# Design review: a minibinder against a halobacterial NTP transferase domain

The target was an NTP transferase domain-containing protein from Halobacteria, and the sequence used may represent a single domain of it.

Target sequence: MCGGRGTRLGGATEKPMTPIGRRPMVDRVCDALARSRVEATHAVVSPHASATREHLVDGRRDLPVIDAPGDGYVADLRYAIERVGAGDAAARPFVTVAADLPLLDPAAVNGVIDAARAAGDDDAPASLTVCVPAARKRELGVSADAATEIDGREVVPAGINVVAGEEDGGSDGETESDDGDAAVHVTEDARLAVNVNYPSDVRVAERLLADGEADD

The binder was a minibinder of 70 residues with three helices.

Starting binder sequence: MTTEEYIEFFRELERFARKNDFKVYAQLVIAVLQGIRTGMLNLEEQEEAYRQGLILQRMMEEEAARRRAQ

Predicted starting complex, target first:
Amino acid sequence: MCGGRGTRLGGATEKPMTPIGRRPMVDRVCDALARSRVEATHAVVSPHASATREHLVDGRRDLPVIDAPGDGYVADLRYAIERVGAGDAAARPFVTVAADLPLLDPAAVNGVIDAARAAGDDDAPASLTVCVPAARKRELGVSADAATEIDGREVVPAGINVVAGEEDGGSDGETESDDGDAAVHVTEDARLAVNVNYPSDVRVAERLLADGEADD
Amino acid sequence: MTTEEYIEFFRELERFARKNDFKVYAQLVIAVLQGIRTGMLNLEEQEEAYRQGLILQRMMEEEAARRRAQ
Repeated sequence: MCGGRGTRLGGATEKPMTPIGRRPMVDRVCDALARSRVEATHAVVSPHASATREHLVDGRRDLPVIDAPGDGYVADLRYAIERVGAGDAAARPFVTVAADLPLLDPAAVNGVIDAARAAGDDDAPASLTVCVPAARKRELGVSADAATEIDGREVVPAGINVVAGEEDGGSDGETESDDGDAAVHVTEDARLAVNVNYPSDVRVAERLLADGEADD
Repeated sequence: MTTEEYIEFFRELERFARKNDFKVYAQLVIAVLQGIRTGMLNLEEQEEAYRQGLILQRMMEEEAARRRAQ
């Protein structure tokens, strides 16, 4: 989902276009997805993200871009799901990823997929909400806006989630889902803990990228 | 309405979609719930999501009734 105005970053730059180590943040996210086990990636852009749209279209020939109507989260997500699933006989599982995760890499994406499969049944992933402890974000020195409490722990959404599929003929029992909620996966992984909202977050992301490159 | 009341509305909507085999709408509602539960949507965005949820509810109820009439 690409569409932030970047008001917390203090400029006219669209949030996904924020440079992290001289690369637009959105490019780092797209590269992580392209090299992961996801089968296909679509970019969903709001009408207000024209620079991001142009950048993706010009630079990523194999990345389909969906122009969301800008009618709110539910309407835009419905539009995207319908366009991605056009022609499909079954509702396939999918991953939603925010464009503000500059440390995301293919292994982190695959780890989320693996966690969803472990919470699921056989090879079918469960729906999974990925969160990071607020304490972990504070330890890293990044912002922890929008913290909530789950099971007595203060957590913040990572911005990556899994939505389970619905397979034809695969559900035999009337299993009561007394918890229709997605499974919650709490992780301390820095690649999922750093969301960029403020200039100080940019500095943290750049520091951690430099450290990770030295360790490679 | 409170965030908890919005969550309960969408949880019931998910159950209805699954019960009636509305696969794509069930996925949509799950994704909306993830956005509300994690704080990705502020209260104003939750309220707008709720208005869209009411439209979706009506659409599904009409389709379910149509199926029963066949």

The site on the target combined a helix bearing Y73, V74, L77, R78 and I81 with strands carrying F94, L128, T129, P157 and N161 to V163. Loops bordered it, including acidic stretches around E166 and D181. The starting binder laid its second helix across this surface, with its first and third helices on either side.

Every structure and outcome here came from computational prediction, and nothing was measured in a lab. Each candidate was compared with the parent sequence, meaning the best design up to that point. Swap positions always refer to the binder.

## 1. T to I at position 38

Swapping T to I at position 38, at the end of the second helix, was predicted to diminish binding. The threonine had rested against target P157. Isoleucine kept that contact and also reached target T129, C131, T148 and I150. Nearby, binder M40 gained contact with target P157, while binder Q34 lost contact with target N161. The wider packing did not pay off, perhaps because the larger side chain disturbed its neighbours. T38 was retained.

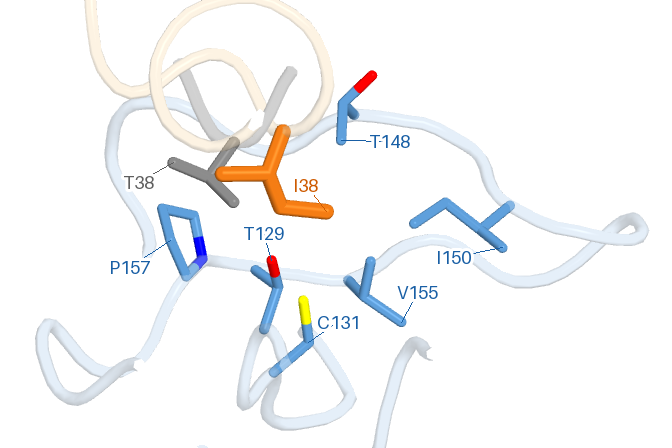
T to I at position 38 near target T129, C131, T148, I150 and P157, with the old side chain in gray, the new one in orange and target residues in blue. Dashes in these pictures mark polar contacts in a single prediction; a bond that most other predictions lack is treated as absent in the text.

## 2. Q to L at position 34

This candidate carried Q to L at position 34, in the second helix, and its predicted binding diminished. Glutamine had hydrogen-bonded to the backbone of target L128 and V162 while lying against N161 and A182. Leucine kept only the A182 contact. Its hydrocarbon side chain cannot satisfy backbone polar groups, which probably accounted for the loss, and the swap was dropped.

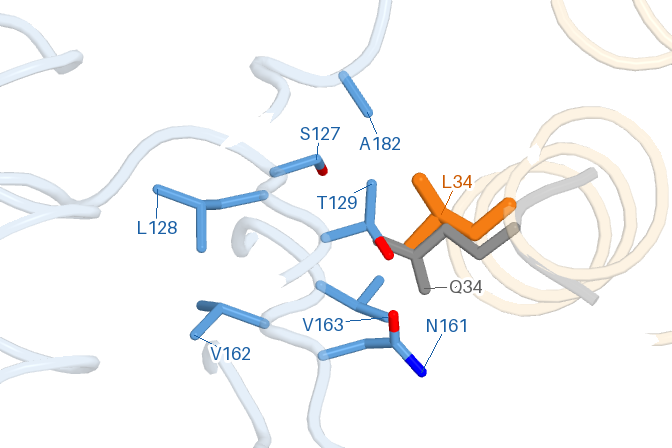
Q to L at position 34, shown with target L128, N161, V162 and A182.

## 3. Q to H at position 34

Q to H at position 34 was also predicted to diminish binding. Histidine sat against target S127 and A182 without reproducing glutamine's bonds to the strand backbone. Since histidine can form hydrogen bonds, polarity alone seemed insufficient. The reach and flexibility of glutamine likely mattered too, and Q34 stayed.

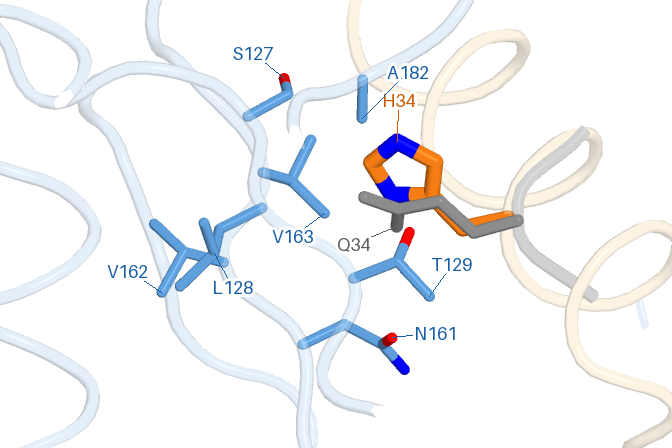
Q to H at position 34, shown with target S127, L128, V162 and A182.

## 4. L to K at position 41

With L to K at position 41, in the loop after the second helix, predicted binding diminished sharply. Leucine had leaned on the ring of target Y73. The lysine candidate could not be placed reliably on the target, so its contacts were unknown. A plausible cause was the cost of putting a charge into a hydrophobic contact. The parent sequence was unchanged.

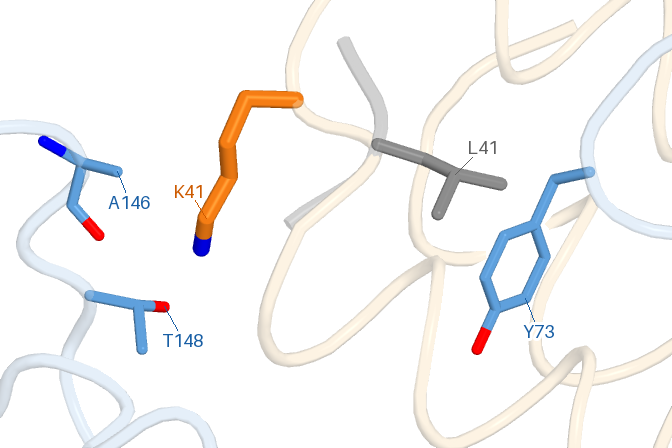
L to K at position 41, overlaid on the parent sequence's pose beside target Y73, A146 and T148.

## 5. G to Q at position 39

The swap of G to Q at position 39, in the same loop, was predicted to diminish binding greatly. Glycine had only grazed target A146, and the glutamine candidate gave no dependable binding arrangement. So faint a contact did not explain the loss. Glycine allows backbone angles that other residues resist, and the turn may have relied on that freedom. G39 was kept.

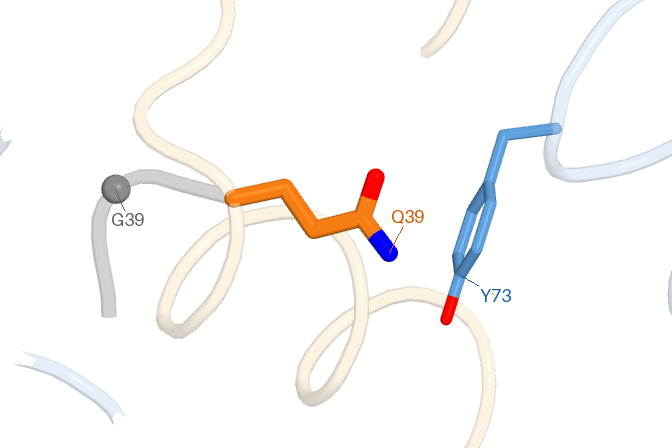
G to Q at position 39, overlaid on the parent sequence's pose near target Y73.

## 6. Q to Y at position 34, R to K at position 37 and A to I at position 49

This candidate combined Q to Y at position 34 and R to K at position 37, in the second helix, with A to I at position 49, in the third. Together they were predicted to diminish binding severely.

In the parent sequence, Q34 had bonded to the backbone of target L128 and V162, R37 had bonded to that of target A182, and A49 had brushed target V74. The candidate's placement was too uncertain to reveal new contacts. Lost hydrogen bonds or crowding could have contributed, but no single swap could be blamed, and none was carried forward.

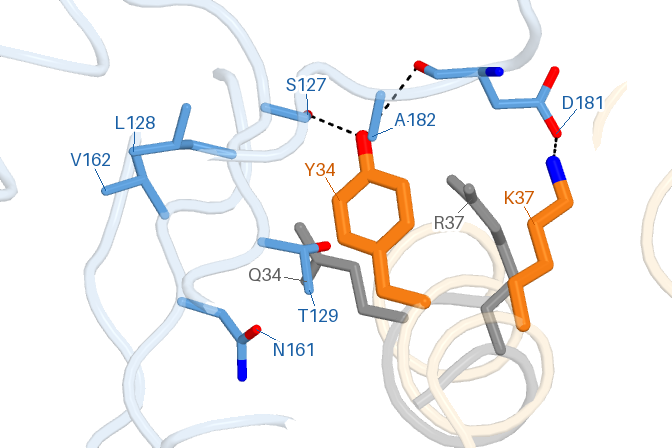
Q to Y at position 34 and R to K at position 37, with target L128, V162, D181 and A182.

## 7. L to M at position 28

Predicted binding diminished with L to M at position 28, in the second helix. Leucine had nestled against L77, R78 and I81 on the target helix, whereas methionine reached only R78 and I81. The branched leucine probably fitted this patch better than a flexible, unbranched chain of similar size, and it was retained.

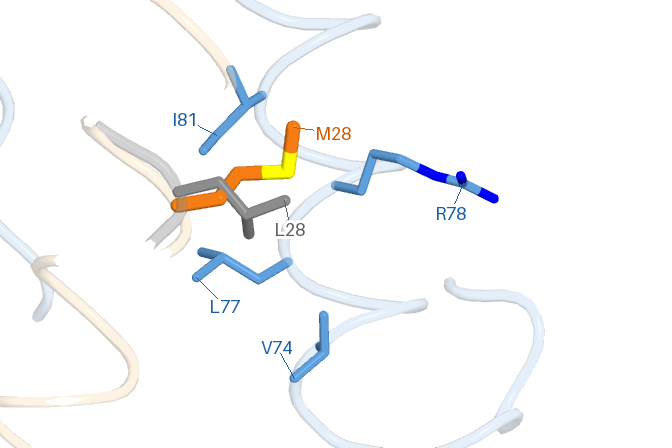
L to M at position 28, facing target V74, L77, R78 and I81.

## 8. M to E at position 59

Swapping M to E at position 59, in the third helix, was predicted to boost binding. Methionine had made only glancing contact with target R78, while glutamate formed a salt bridge with it. Binder L56 also settled against that arginine, although binder K23 lost its salt bridge to target D168. Giving the arginine a complementary charge was the likeliest source of the gain. This candidate became the parent sequence.

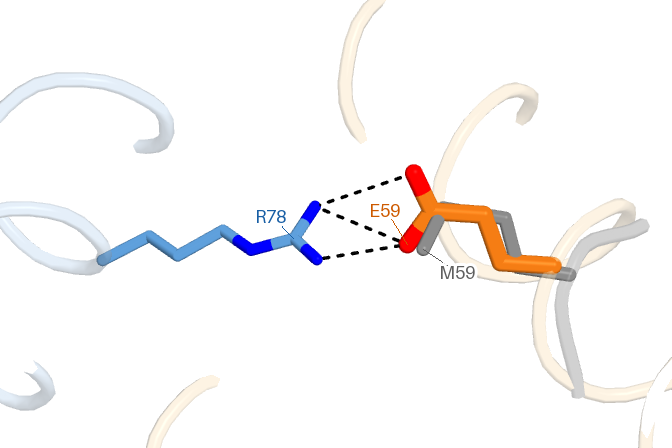
M to E at position 59, beside target R78.

## 9. R to K at position 18

R to K at position 18, in the first helix, left predicted binding about the same. Neither side chain held a consistent contact with the target, and the swap preserved the positive charge, so there was probably little for the interface to respond to. R18 stayed.

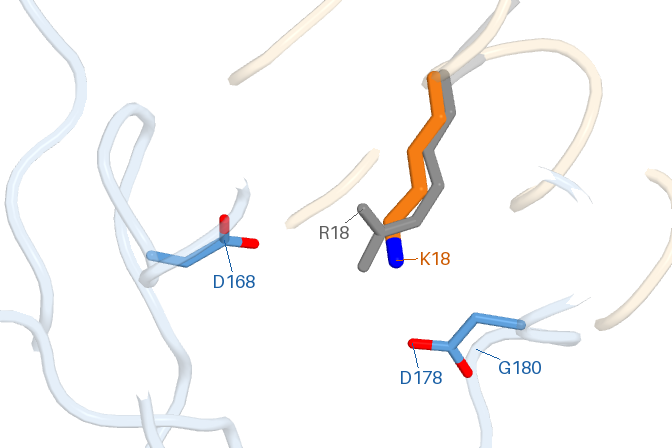
R to K at position 18, with target D168, D178 and G180.

## 10. L to Y at position 56

L to Y at position 56, in the third helix, was predicted to diminish binding markedly. Leucine had lain against target R78, and tyrosine touched both R78 and V74. These contacts did not account for so large a drop. The bulky ring may have fitted poorly beside the arginine that binder E59 engaged. The swap was discarded.

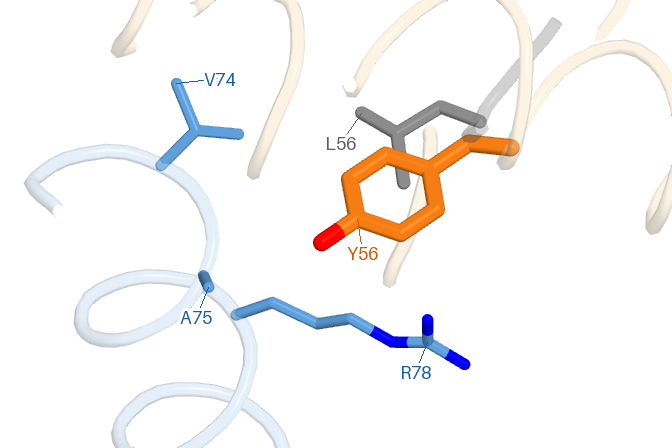
L to Y at position 56, with target V74, A75 and R78.

## 11. L to F at position 41

The candidate with L to F at position 41, in the loop, was predicted to bind about as well as the parent sequence. Phenylalanine met target Y73 as leucine had. Taken with the lysine result, this suggested that the position needed hydrophobic character but allowed some freedom of shape. L41 was kept.

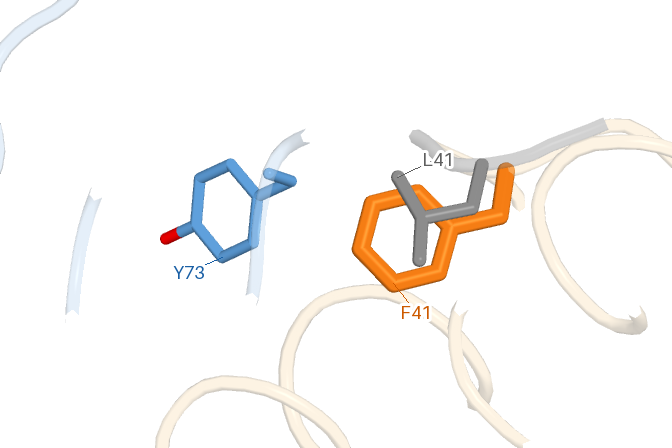
L to F at position 41, next to target Y73.

## 12. R to H at position 18

Swapping R to H at position 18 made no appreciable difference to predicted binding. Histidine, like arginine, found no lasting partner on the target. Because it is shorter and mostly uncharged, neither length nor charge seemed important at this first-helix position in this parent sequence. The swap was not adopted.

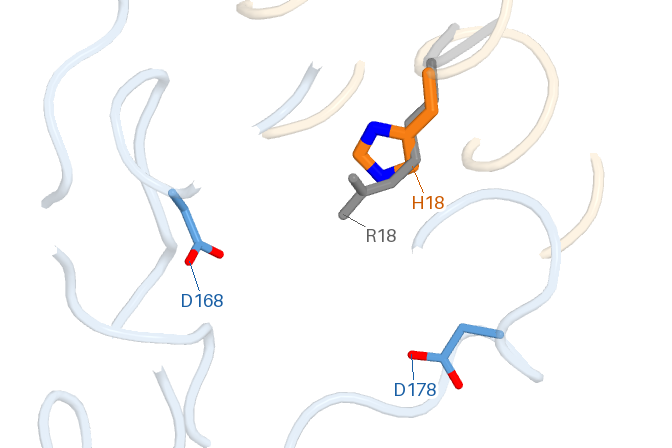
R to H at position 18, with target D168 and D178.

## 13. A to L at position 31

With A to L at position 31, in the second helix, predicted binding held roughly level. Alanine had only skimmed target Y73, L77 and V163. Leucine extended into a largely hydrophobic patch formed by target L77, I81, F94, T96 and V163, but binder Q34 lost its hydrogen bond to the backbone of target L128. The added packing and the lost bond may have offset each other. A31 remained.

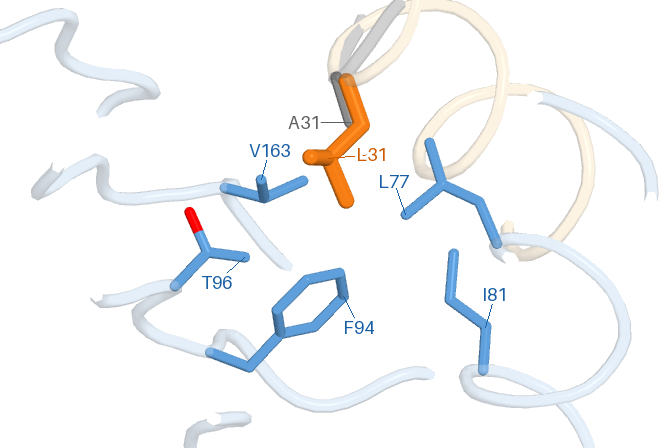
A to L at position 31, among target L77, I81, F94, T96 and V163.

## 14. Q to N at position 34, T to S at position 38 and M to N at position 40

This candidate joined Q to N at position 34 and T to S at position 38, in the second helix, with M to N at position 40, in the loop. The set was predicted to diminish binding.

Binder N34 still touched target N161 and hydrogen-bonded to T129, but lacked glutamine's bonds to the L128 and V162 backbone. Binder S38 kept target P157 while losing T129, which threonine touched in this parent sequence. Binder N40 gave up methionine's contact with target Y73. New hydrogen bonds from binder Q52 to the backbone of target D71, V74 and A75 did not make up the difference. The smaller side chains probably filled the site less well, though their effects could not be separated. None was kept.

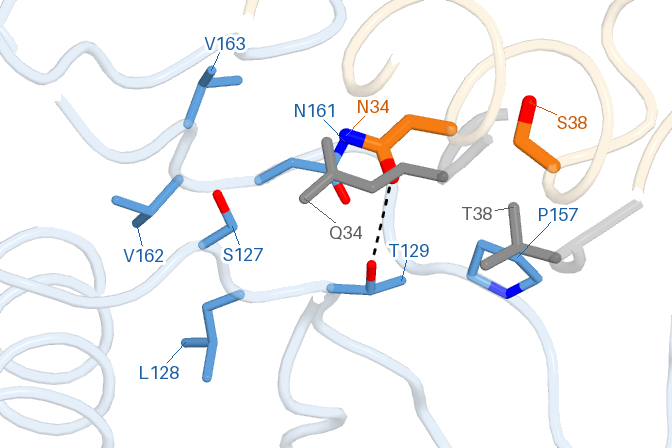
Q to N at position 34 and T to S at position 38, with target L128, T129, P157, N161 and V162.

## 15. E to L at position 14, K to Q at position 23 and I to Q at position 30

This candidate joined E to L at position 14, in the first helix, with K to Q at position 23 and I to Q at position 30, in the second. The combination was predicted to boost binding.

Binder E14 had no stable contact in the parent sequence, and L14 only brushed target D178, D179 and G180. Binder K23 had formed a salt bridge with target E166. Its replacement stayed against E166 and hydrogen-bonded to target D168 and the backbone of A91 and E167. Binder I30 had touched target V163, whereas Q30 met S127 and G180 and bonded to the G180 backbone.

Elsewhere, binder R15 and R18 gained salt bridges to target D179 and E166, respectively, while binder D21 came near the like-charged target D168. Binder Q34 lost its links to target L128 and N161, and binder T38 lost target P157. The new backbone bonds and the removal of a negative charge near an acidic loop may both have helped, but no swap was tested alone. All three entered the parent sequence.

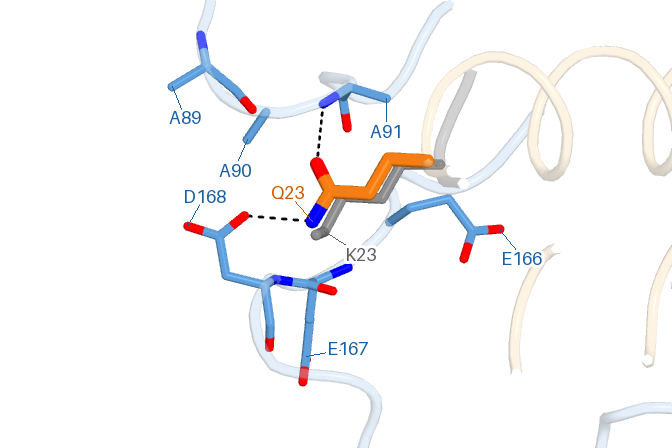
K to Q at position 23, with target A91, E166, E167 and D168.

## 16. V to G at position 32

V to G at position 32, in the second helix, was predicted to boost binding. Valine had pressed against target V74, which glycine scarcely reached. Binder R11 gained a salt bridge to target D179, and binder L14 and Q30 settled against target G180 and A182, respectively. Binder D21 no longer sat close to target D168, although binder R18 lost its bridge to target E166 and binder Q23 its bond to target D168.

Glycine usually destabilises a helix, and the local contacts did not explain the gain. Removing the side chain may have let the binder seat itself more favourably. The swap was kept.

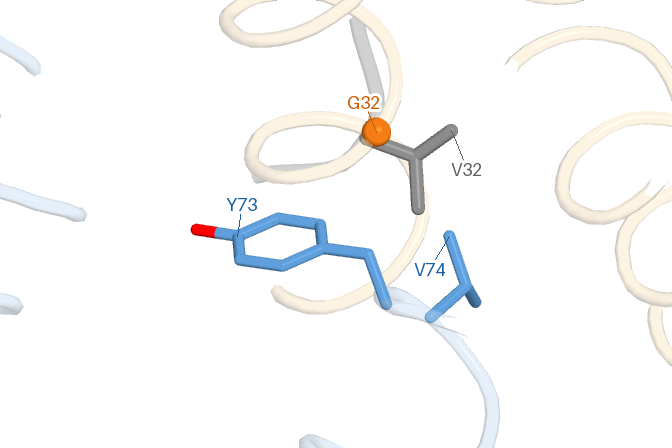
V to G at position 32, beside target Y73 and V74.

## The resulting design

Candidate 16 was the best overall. It carried E to L at position 14, K to Q at position 23, I to Q at position 30, V to G at position 32 and M to E at position 59. Its predicted binding was far better than that of the starting design, and its interface was modelled with confidence.

Final binder sequence: MTTEEYIEFFRELLRFARKNDFQVYAQLVQAGLQGIRTGMLNLEEQEEAYRQGLILQREMEEEAARRRAQ

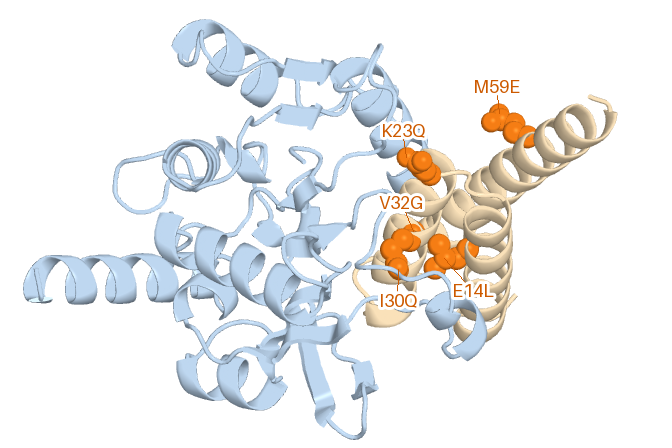
The whole final complex, with the target in pale blue, the binder in pale orange and side chains that differ from the start as orange spheres.

## What this target wants from a binder

The predictions favoured a second helix whose long polar side chains bonded to the target's backbone. Binder Q34, facing target L128 and V162, had the most direct support, since every candidate that replaced it fared worse. Binder Q23, Q27, Q30 and R37 made similar bonds, though none was tested alone.

Along the target helix, the predictions favoured leucine at binder positions 28 and 56, glutamate at 59 to pair with target R78, and leucine or phenylalanine at 41 against target Y73. Binder M40 and Q52 added packing there. Glycine was preferred to valine at 32 and to glutamine at 39, and threonine to isoleucine at 38. On the other flank, binder R11, R15 and R37 supplied positive charge to target D179 and D181, while position 18 tolerated both swaps tried.

The predictions argued against lysine at binder position 41, tyrosine at 56 and methionine at 28. They also gave no reason to add bulk simply to touch more of the target: larger side chains at 31, 38 and 56 all widened their contacts without boosting predicted binding.